# Fitting a minibinder to the helices of a bacterial glycosyltransferase

This site on a bacterial glycosyltransferase poses a problem of mixed chemistry. Its helices present leucines and aromatic rings alongside lysines, arginines and histidines, so a binder must cover greasy surface while accommodating polar groups close by. Our starting point is a 75-residue minibinder that meets the site with two helices. All structures and outcomes here come from computational prediction, and none has been tested experimentally.

Target sequence: MTNFRHHANHLFDKVLPAVDNLTHPRAIAYATLGLVYYAKKNGSSAVMEQIKRNTERLYALFEPHIDKEWLWFEEKVSYANSRIPQAMIQAGLFLHNKKLIDRGTKILDWLIAHQFHHGIFSPVGNMGWLTLERKAQFDQQPLEANGMIDACLQAEEYARNGTYADYALKAFYWFTGDNDCAHPLYDFATGGCRDGLHRDGVNLNQGGESTLSWLTSLLSISFYLRNKNNELL

Starting binder: MSRSARRAFLRSLRLRPLFQLLEILAAILPRILDDDDDDDDDDDDDDDDDEIAMAFYLAFKFPDYFDKLEEDDDS

Every mutation is in the binder, and each trial is built on, and compared with, the best design so far.

## 1. F56L and F60L

For F56L with F60L, the model expects binding to fall sharply. Both phenylalanines lie in the binder's second helix. F56 nestles among target L11, F12, V15, A31, G34 and L35, while F60 meets target A8, F12 and Y38. With the leucines, the model cannot place the binder reliably. Smaller side chains probably underfill this hydrophobic patch, though the trial cannot apportion the loss. Both mutations are dropped.

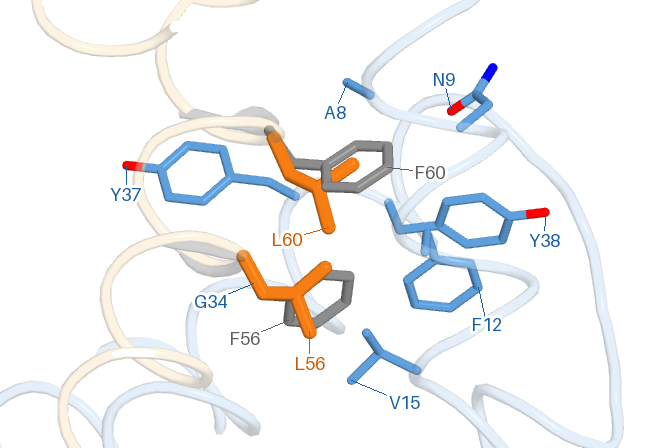
F56L and F60L near target A8, F12, V15, G34 and Y38, with old side chains in gray, new ones in orange and target residues in blue. These views use one predicted model apiece and draw its polar contacts as dashes; the text counts only contacts that most of the models share.

## 2. L58Q and K61Q

With L58Q and K61Q, the binder is expected to bind less tightly. In the second helix, L58 only grazes target F4, L212 and T216. K61 lies against target Y37 and forms a salt bridge with target D150, despite the like charge of target R83 nearby. The variant has no trustworthy pose. Losing the salt bridge could be responsible, as could putting a polar amide in a greasy spot. Neither mutation is kept.

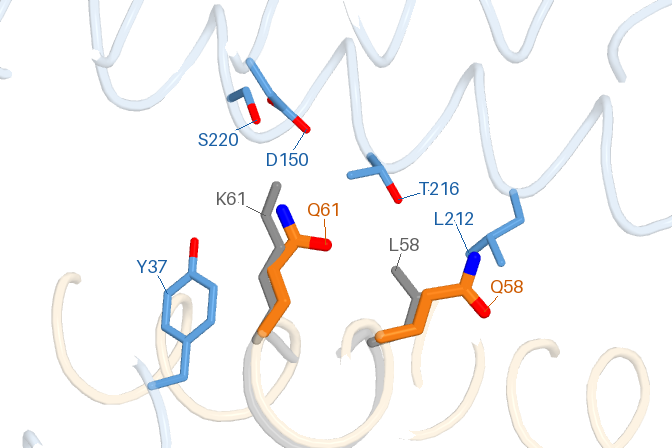
L58Q and K61Q with target Y37, D150, L212, T216 and S220.

## 3. L22M and F56Y

Should L22M and F56Y be made, predicted recognition of the target will deteriorate greatly. Binder L22, in the first helix, rests on target F4, and F56 occupies the hydrophobic patch from trial 1. Again the binder's placement is uncertain. Tyrosine adds a hydroxyl that may find neither room nor a partner there, although the methionine could also contribute. The pair is discarded.

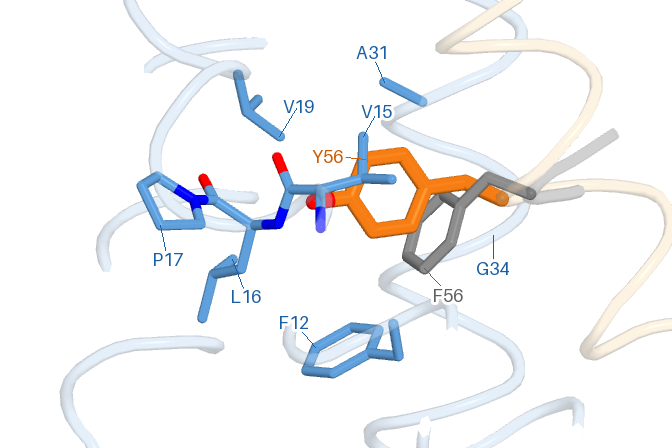
F56Y with target F12, V15, A31 and G34.

## 4. D50E

It seems that D50E, placed in the best design so far, is favorable to predicted binding. In the second helix, D50 hydrogen-bonds to target H24, Y79 and the backbone of A27. Glutamate keeps the Y79 bond, gives up the others and lies against target R26, Y30 and Y79. Binder A53 also gains contact with target Y30 and A31. The extra methylene plausibly lets the side chain cover more surface while still reaching a polar partner. D50E is carried forward.

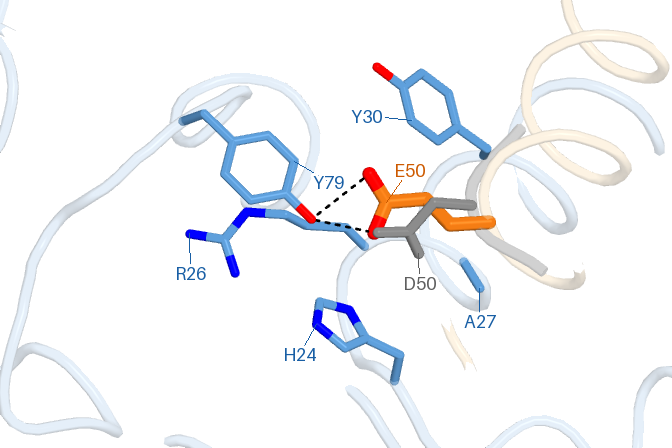
D50E with target H24, R26, A27, Y30 and Y79.

## 5. R14Q

For the R14Q variant, predicted affinity stays about level. R14, in the first helix, leans on target S222, F223 and R226. Glutamine still touches F223 and R226, and hydrogen-bonds to R226 and the S222 backbone. Elsewhere, binder Y65 loses its hydrogen bonds and binder E71 its salt bridge to target R226. Gains and losses may cancel, and R14 stays.

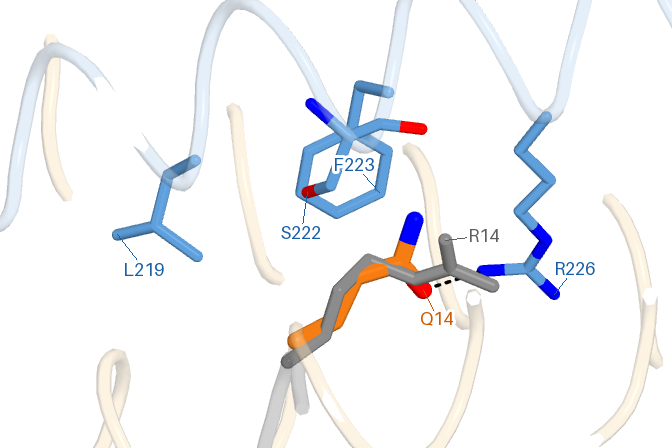
R14Q with target L219, S222, F223 and R226.

## 6. D46P and E50Y

Under D46P and E50Y, the computed affinity hardly moves. In the second helix, proline keeps D46's contact with target H24 but loses its hydrogen bond to target T23. Tyrosine at 50 spreads across target H24, R26, Y30, Y79 and A80, without glutamate's hydrogen bond to Y79. Broader coverage may be compensating for the lost bonds. Neither mutation is adopted.

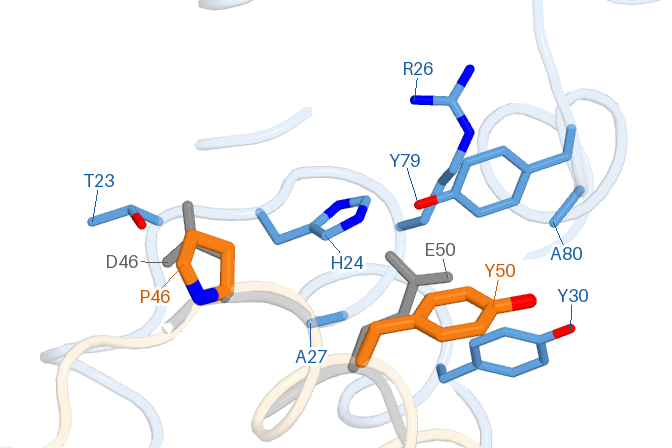
D46P and E50Y with target T23, H24, R26, Y30, Y79 and A80.

## 7. Y65H

For Y65H, the model expects binding to fall. Y65, in the second helix, touches target T216, L219 and F223 and hydrogen-bonds to target S220 and the T216 backbone. Histidine retains only F223, and contacts shift elsewhere as binder R14 leaves target S222 and F223. Since Y65's hydrogen bonds vanished in trial 5 without a net cost, the larger, more hydrophobic ring may matter more than its hydroxyl. Y65 remains.

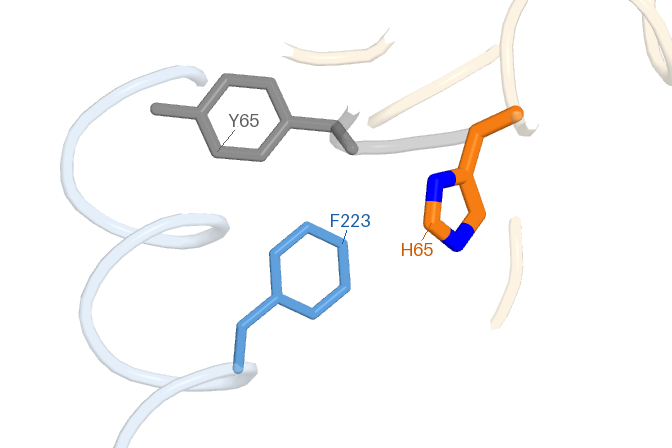
Y65H beside target F223, with the old binder laid onto the new pose.

## 8. F60W and F62R

With F60W and F62R, the binder is expected to bind less tightly. Tryptophan keeps target A8 and Y38, adds target N9 and hydrogen-bonds to the A8 backbone, but loses target F12. Farther along the second helix, F62 covers target M1 and F4, whereas arginine leaves both and merely brushes target L219. Either the bulkier ring or the exchange of hydrophobic contact for a charge could explain the decline. Both are set aside.

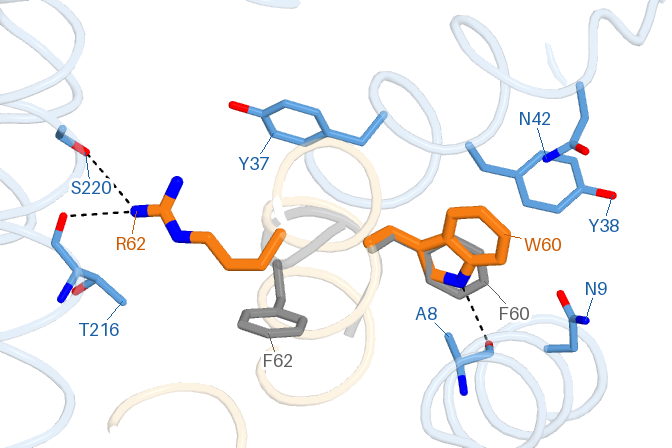
F60W and F62R with target A8, N9, Y37, Y38, T216 and S220.

## 9. L29W and Y57L

Should L29W and Y57L be made, predicted recognition will deteriorate severely. L29, in the first helix, sits against target F4, H7 and L11. Y57, in the second, lies along target Y30, L33 and Y37 and hydrogen-bonds to target R83 and Q86. The model finds no dependable arrangement for the variant. Tryptophan may crowd its site, leucine may be a poor substitute for a flat ring, or both. Neither is retained.

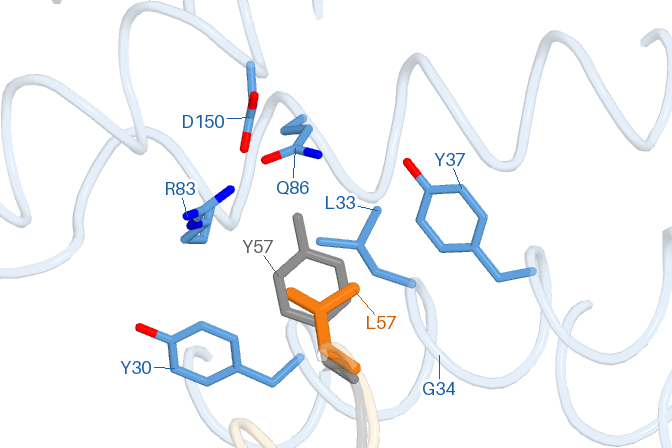
Y57L with target Y30, L33, Y37, R83 and Q86.

## 10. F56L and Y57F

It seems that F56L with Y57F is strongly unfavorable to predicted binding. Of F56's broad set of partners, leucine keeps only target F12. Phenylalanine at 57 preserves the contacts with target Y30, L33 and Y37 and touches target R83, but cannot hydrogen-bond to R83 or Q86. The emptied patch around 56 is a likely cause, consistent with trial 1, although this pair alone cannot exclude the missing hydroxyl. Both mutations are dropped.

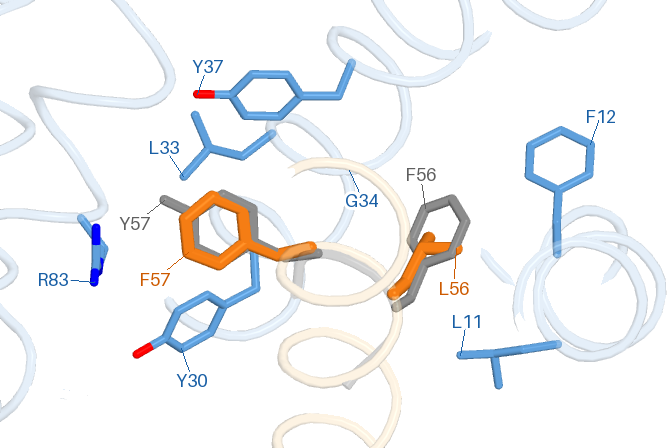
F56L and Y57F with target L11, F12, Y30, L33, Y37 and R83.

## 11. M54L

For the M54L variant, predicted affinity falls. Both side chains touch target Y30 from the second helix, so the local contacts do not explain the result. Farther away, binder R14 loses target S222 and F223, while binder R3 and R6 reach target Y173. Branched leucine may seat the binder differently from flexible methionine. M54 stays.

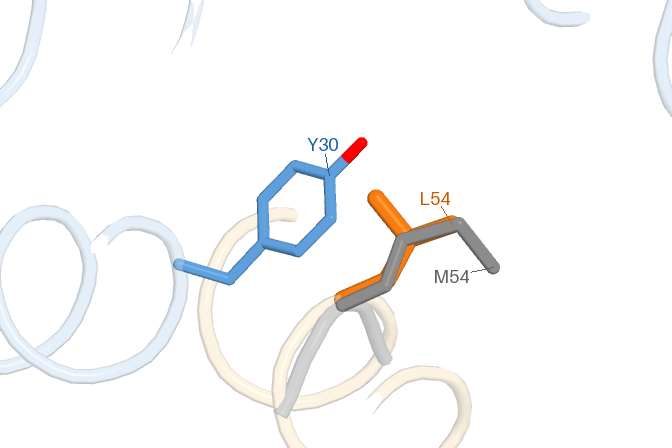
M54L beside target Y30.

## 12. L33I and D72E

Under L33I and D72E, the computed affinity moves upward. In the first helix, I33 keeps leucine's contacts with target H7, H10 and L11 but releases target K14. In the second, E72 preserves aspartate's contact and salt bridge with target R226. Binder D37 gains a hydrogen bond to target H10, and binder L69 regains target F223. Small adjustments in fit may underlie the gain, which cannot be assigned to either mutation. Both are carried forward.

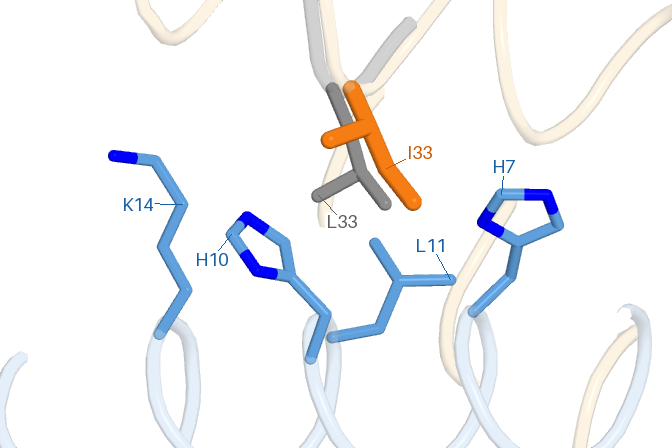
L33I with target H7, H10, L11 and K14.

## 13. Y57F

For Y57F, the model expects binding to hold roughly steady. The ring still lies along target Y30, L33 and Y37 and touches target R83, while the hydrogen bonds to R83 and Q86 disappear. The ring therefore appears to do most of the work. This also points to F56L as the main cause of the loss in trial 10, although the background now differs slightly. Y57 is retained.

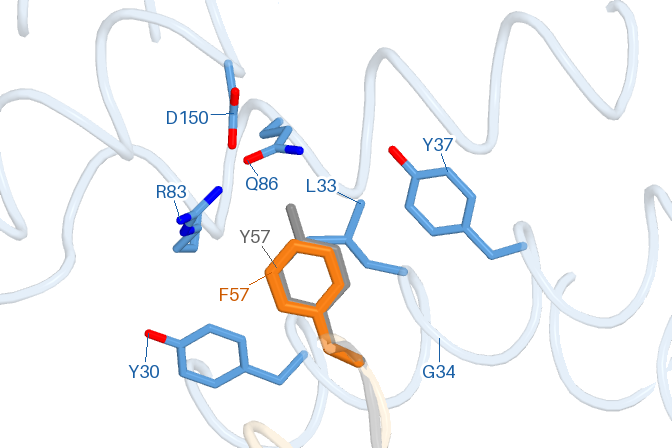
Y57F with target Y30, L33, Y37, R83 and Q86.

## 14. L22R and A53M

With L22R and A53M, the binder is expected to bind about as tightly as before. Binder L22 contacts target M1 and F4, whereas arginine only skims M1. In the second helix, A53 touches target A27, Y30 and A31, and methionine extends that reach to target V15 and L22. Hydrophobic contact gained in one place may offset that lost in the other. The pair is not adopted.

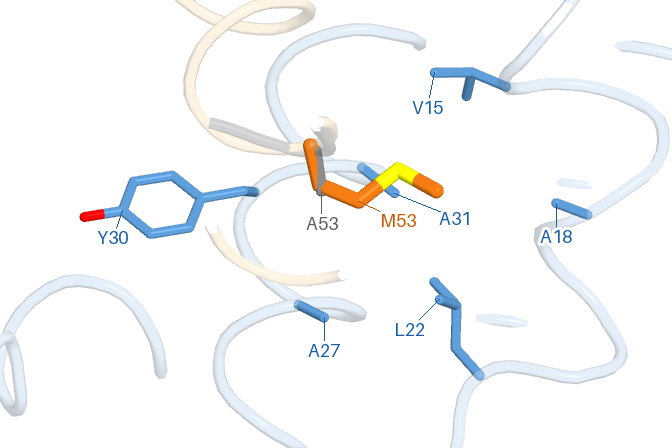
A53M with target V15, L22, A27, Y30 and A31.

## 15. P17V and A53M

Should P17V and A53M be made, predicted recognition will improve. Methionine again reaches target V15 and L22, this time with binder L22 intact. In the first helix, P17 touches target L218 and L219, while valine touches L215 and L219. Binder L21 and L25 also gain target L212. Valine restores the backbone NH that proline lacks, which may steady the helix against these leucines. Neither mutation is tested alone, so the credit belongs to the pair, and both are carried forward.

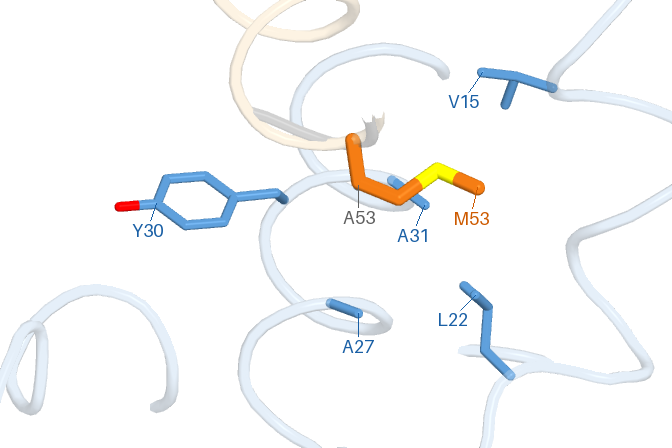
A53M with target V15, L22, A27, Y30 and A31.

## 16. P63I

It seems that P63I is favorable to predicted binding. P63, in the second helix, touches target F4, and isoleucine reaches both F4 and R5. In the first helix, binder L10 gains target L225 and R226 and binder R6 hydrogen-bonds to target N229, though some other contacts lapse. A larger hydrophobic side chain and a more regular helix could both help. P63I is carried forward.

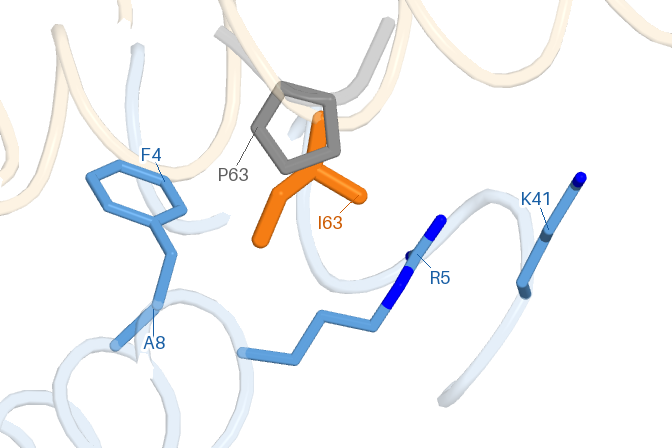
P63I with target F4, R5, A8 and K41.

## 17. L29I

For the L29I variant, predicted affinity stays about level. Leucine contacts target F4, H7 and A8. Isoleucine keeps F4 and trades the others for target L11, while binder A59 picks up target A8. This first-helix position appears to accept either isomer, and L29 stays.

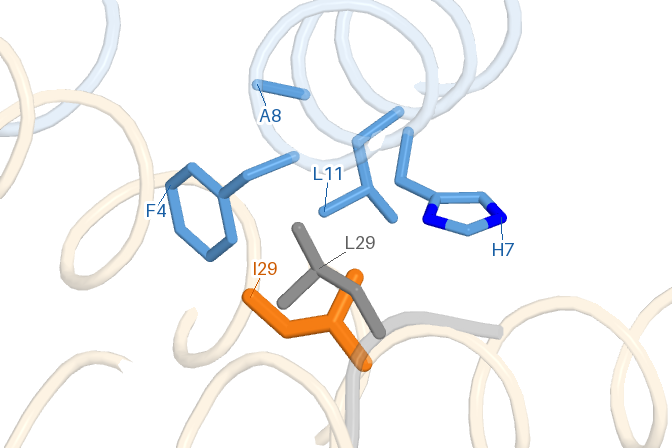
L29I with target F4, H7, A8 and L11.

## The resulting design

The best design overall comes from trial 16 and carries P17V, L33I, D50E, A53M, P63I and D72E. Its interface is modelled with confidence, and it is predicted to bind far better than the starting design.

Final binder: MSRSARRAFLRSLRLRVLFQLLEILAAILPRIIDDDDDDDDDDDDDDDDEEIMMAFYLAFKFIDYFDKLEEEDDS

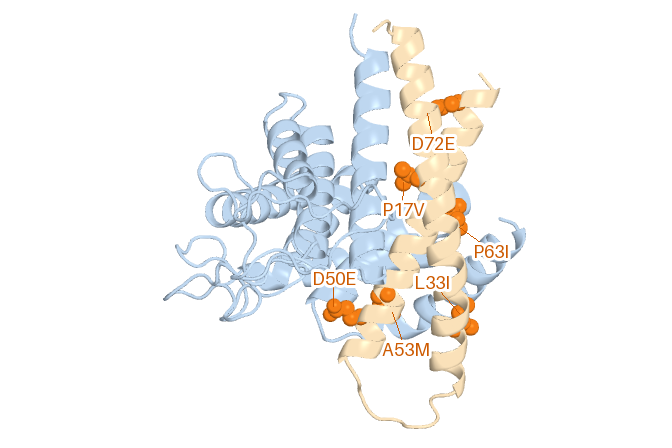
The whole final complex, with the target in pale blue, the binder in pale orange and the side chains that differ from the start as orange spheres.

## What this target wants from a binder

The predictions favor an aromatic core on the binder's second helix. They prefer phenylalanine at 56, among target L11, F12 and V15, and a ring at 57, along target Y30 and Y37, where the hydroxyl is optional. Tyrosine outperforms histidine at 65, beside target L219 and F223. F60, K61 and F62 are worth keeping, although each was changed only alongside another residue.

Around this core, the predictions favor hydrophobic side chains: methionine at 54, isoleucine at 63, valine at 17 together with methionine at 53, and leucine or isoleucine at 29. At the polar edges, they favor glutamate over aspartate at 50, near target Y79, and the pairing of I33 with E72, which maintains a salt bridge to target R226.

The changes to avoid, by these predictions, are shrinking or hydroxylating F56, replacing the ring at 57 while enlarging 29, and putting polar groups in place of hydrophobic contacts. These warnings rest largely on paired mutations, but they suggest that a snug nonpolar fit matters more here than extra hydrogen bonds.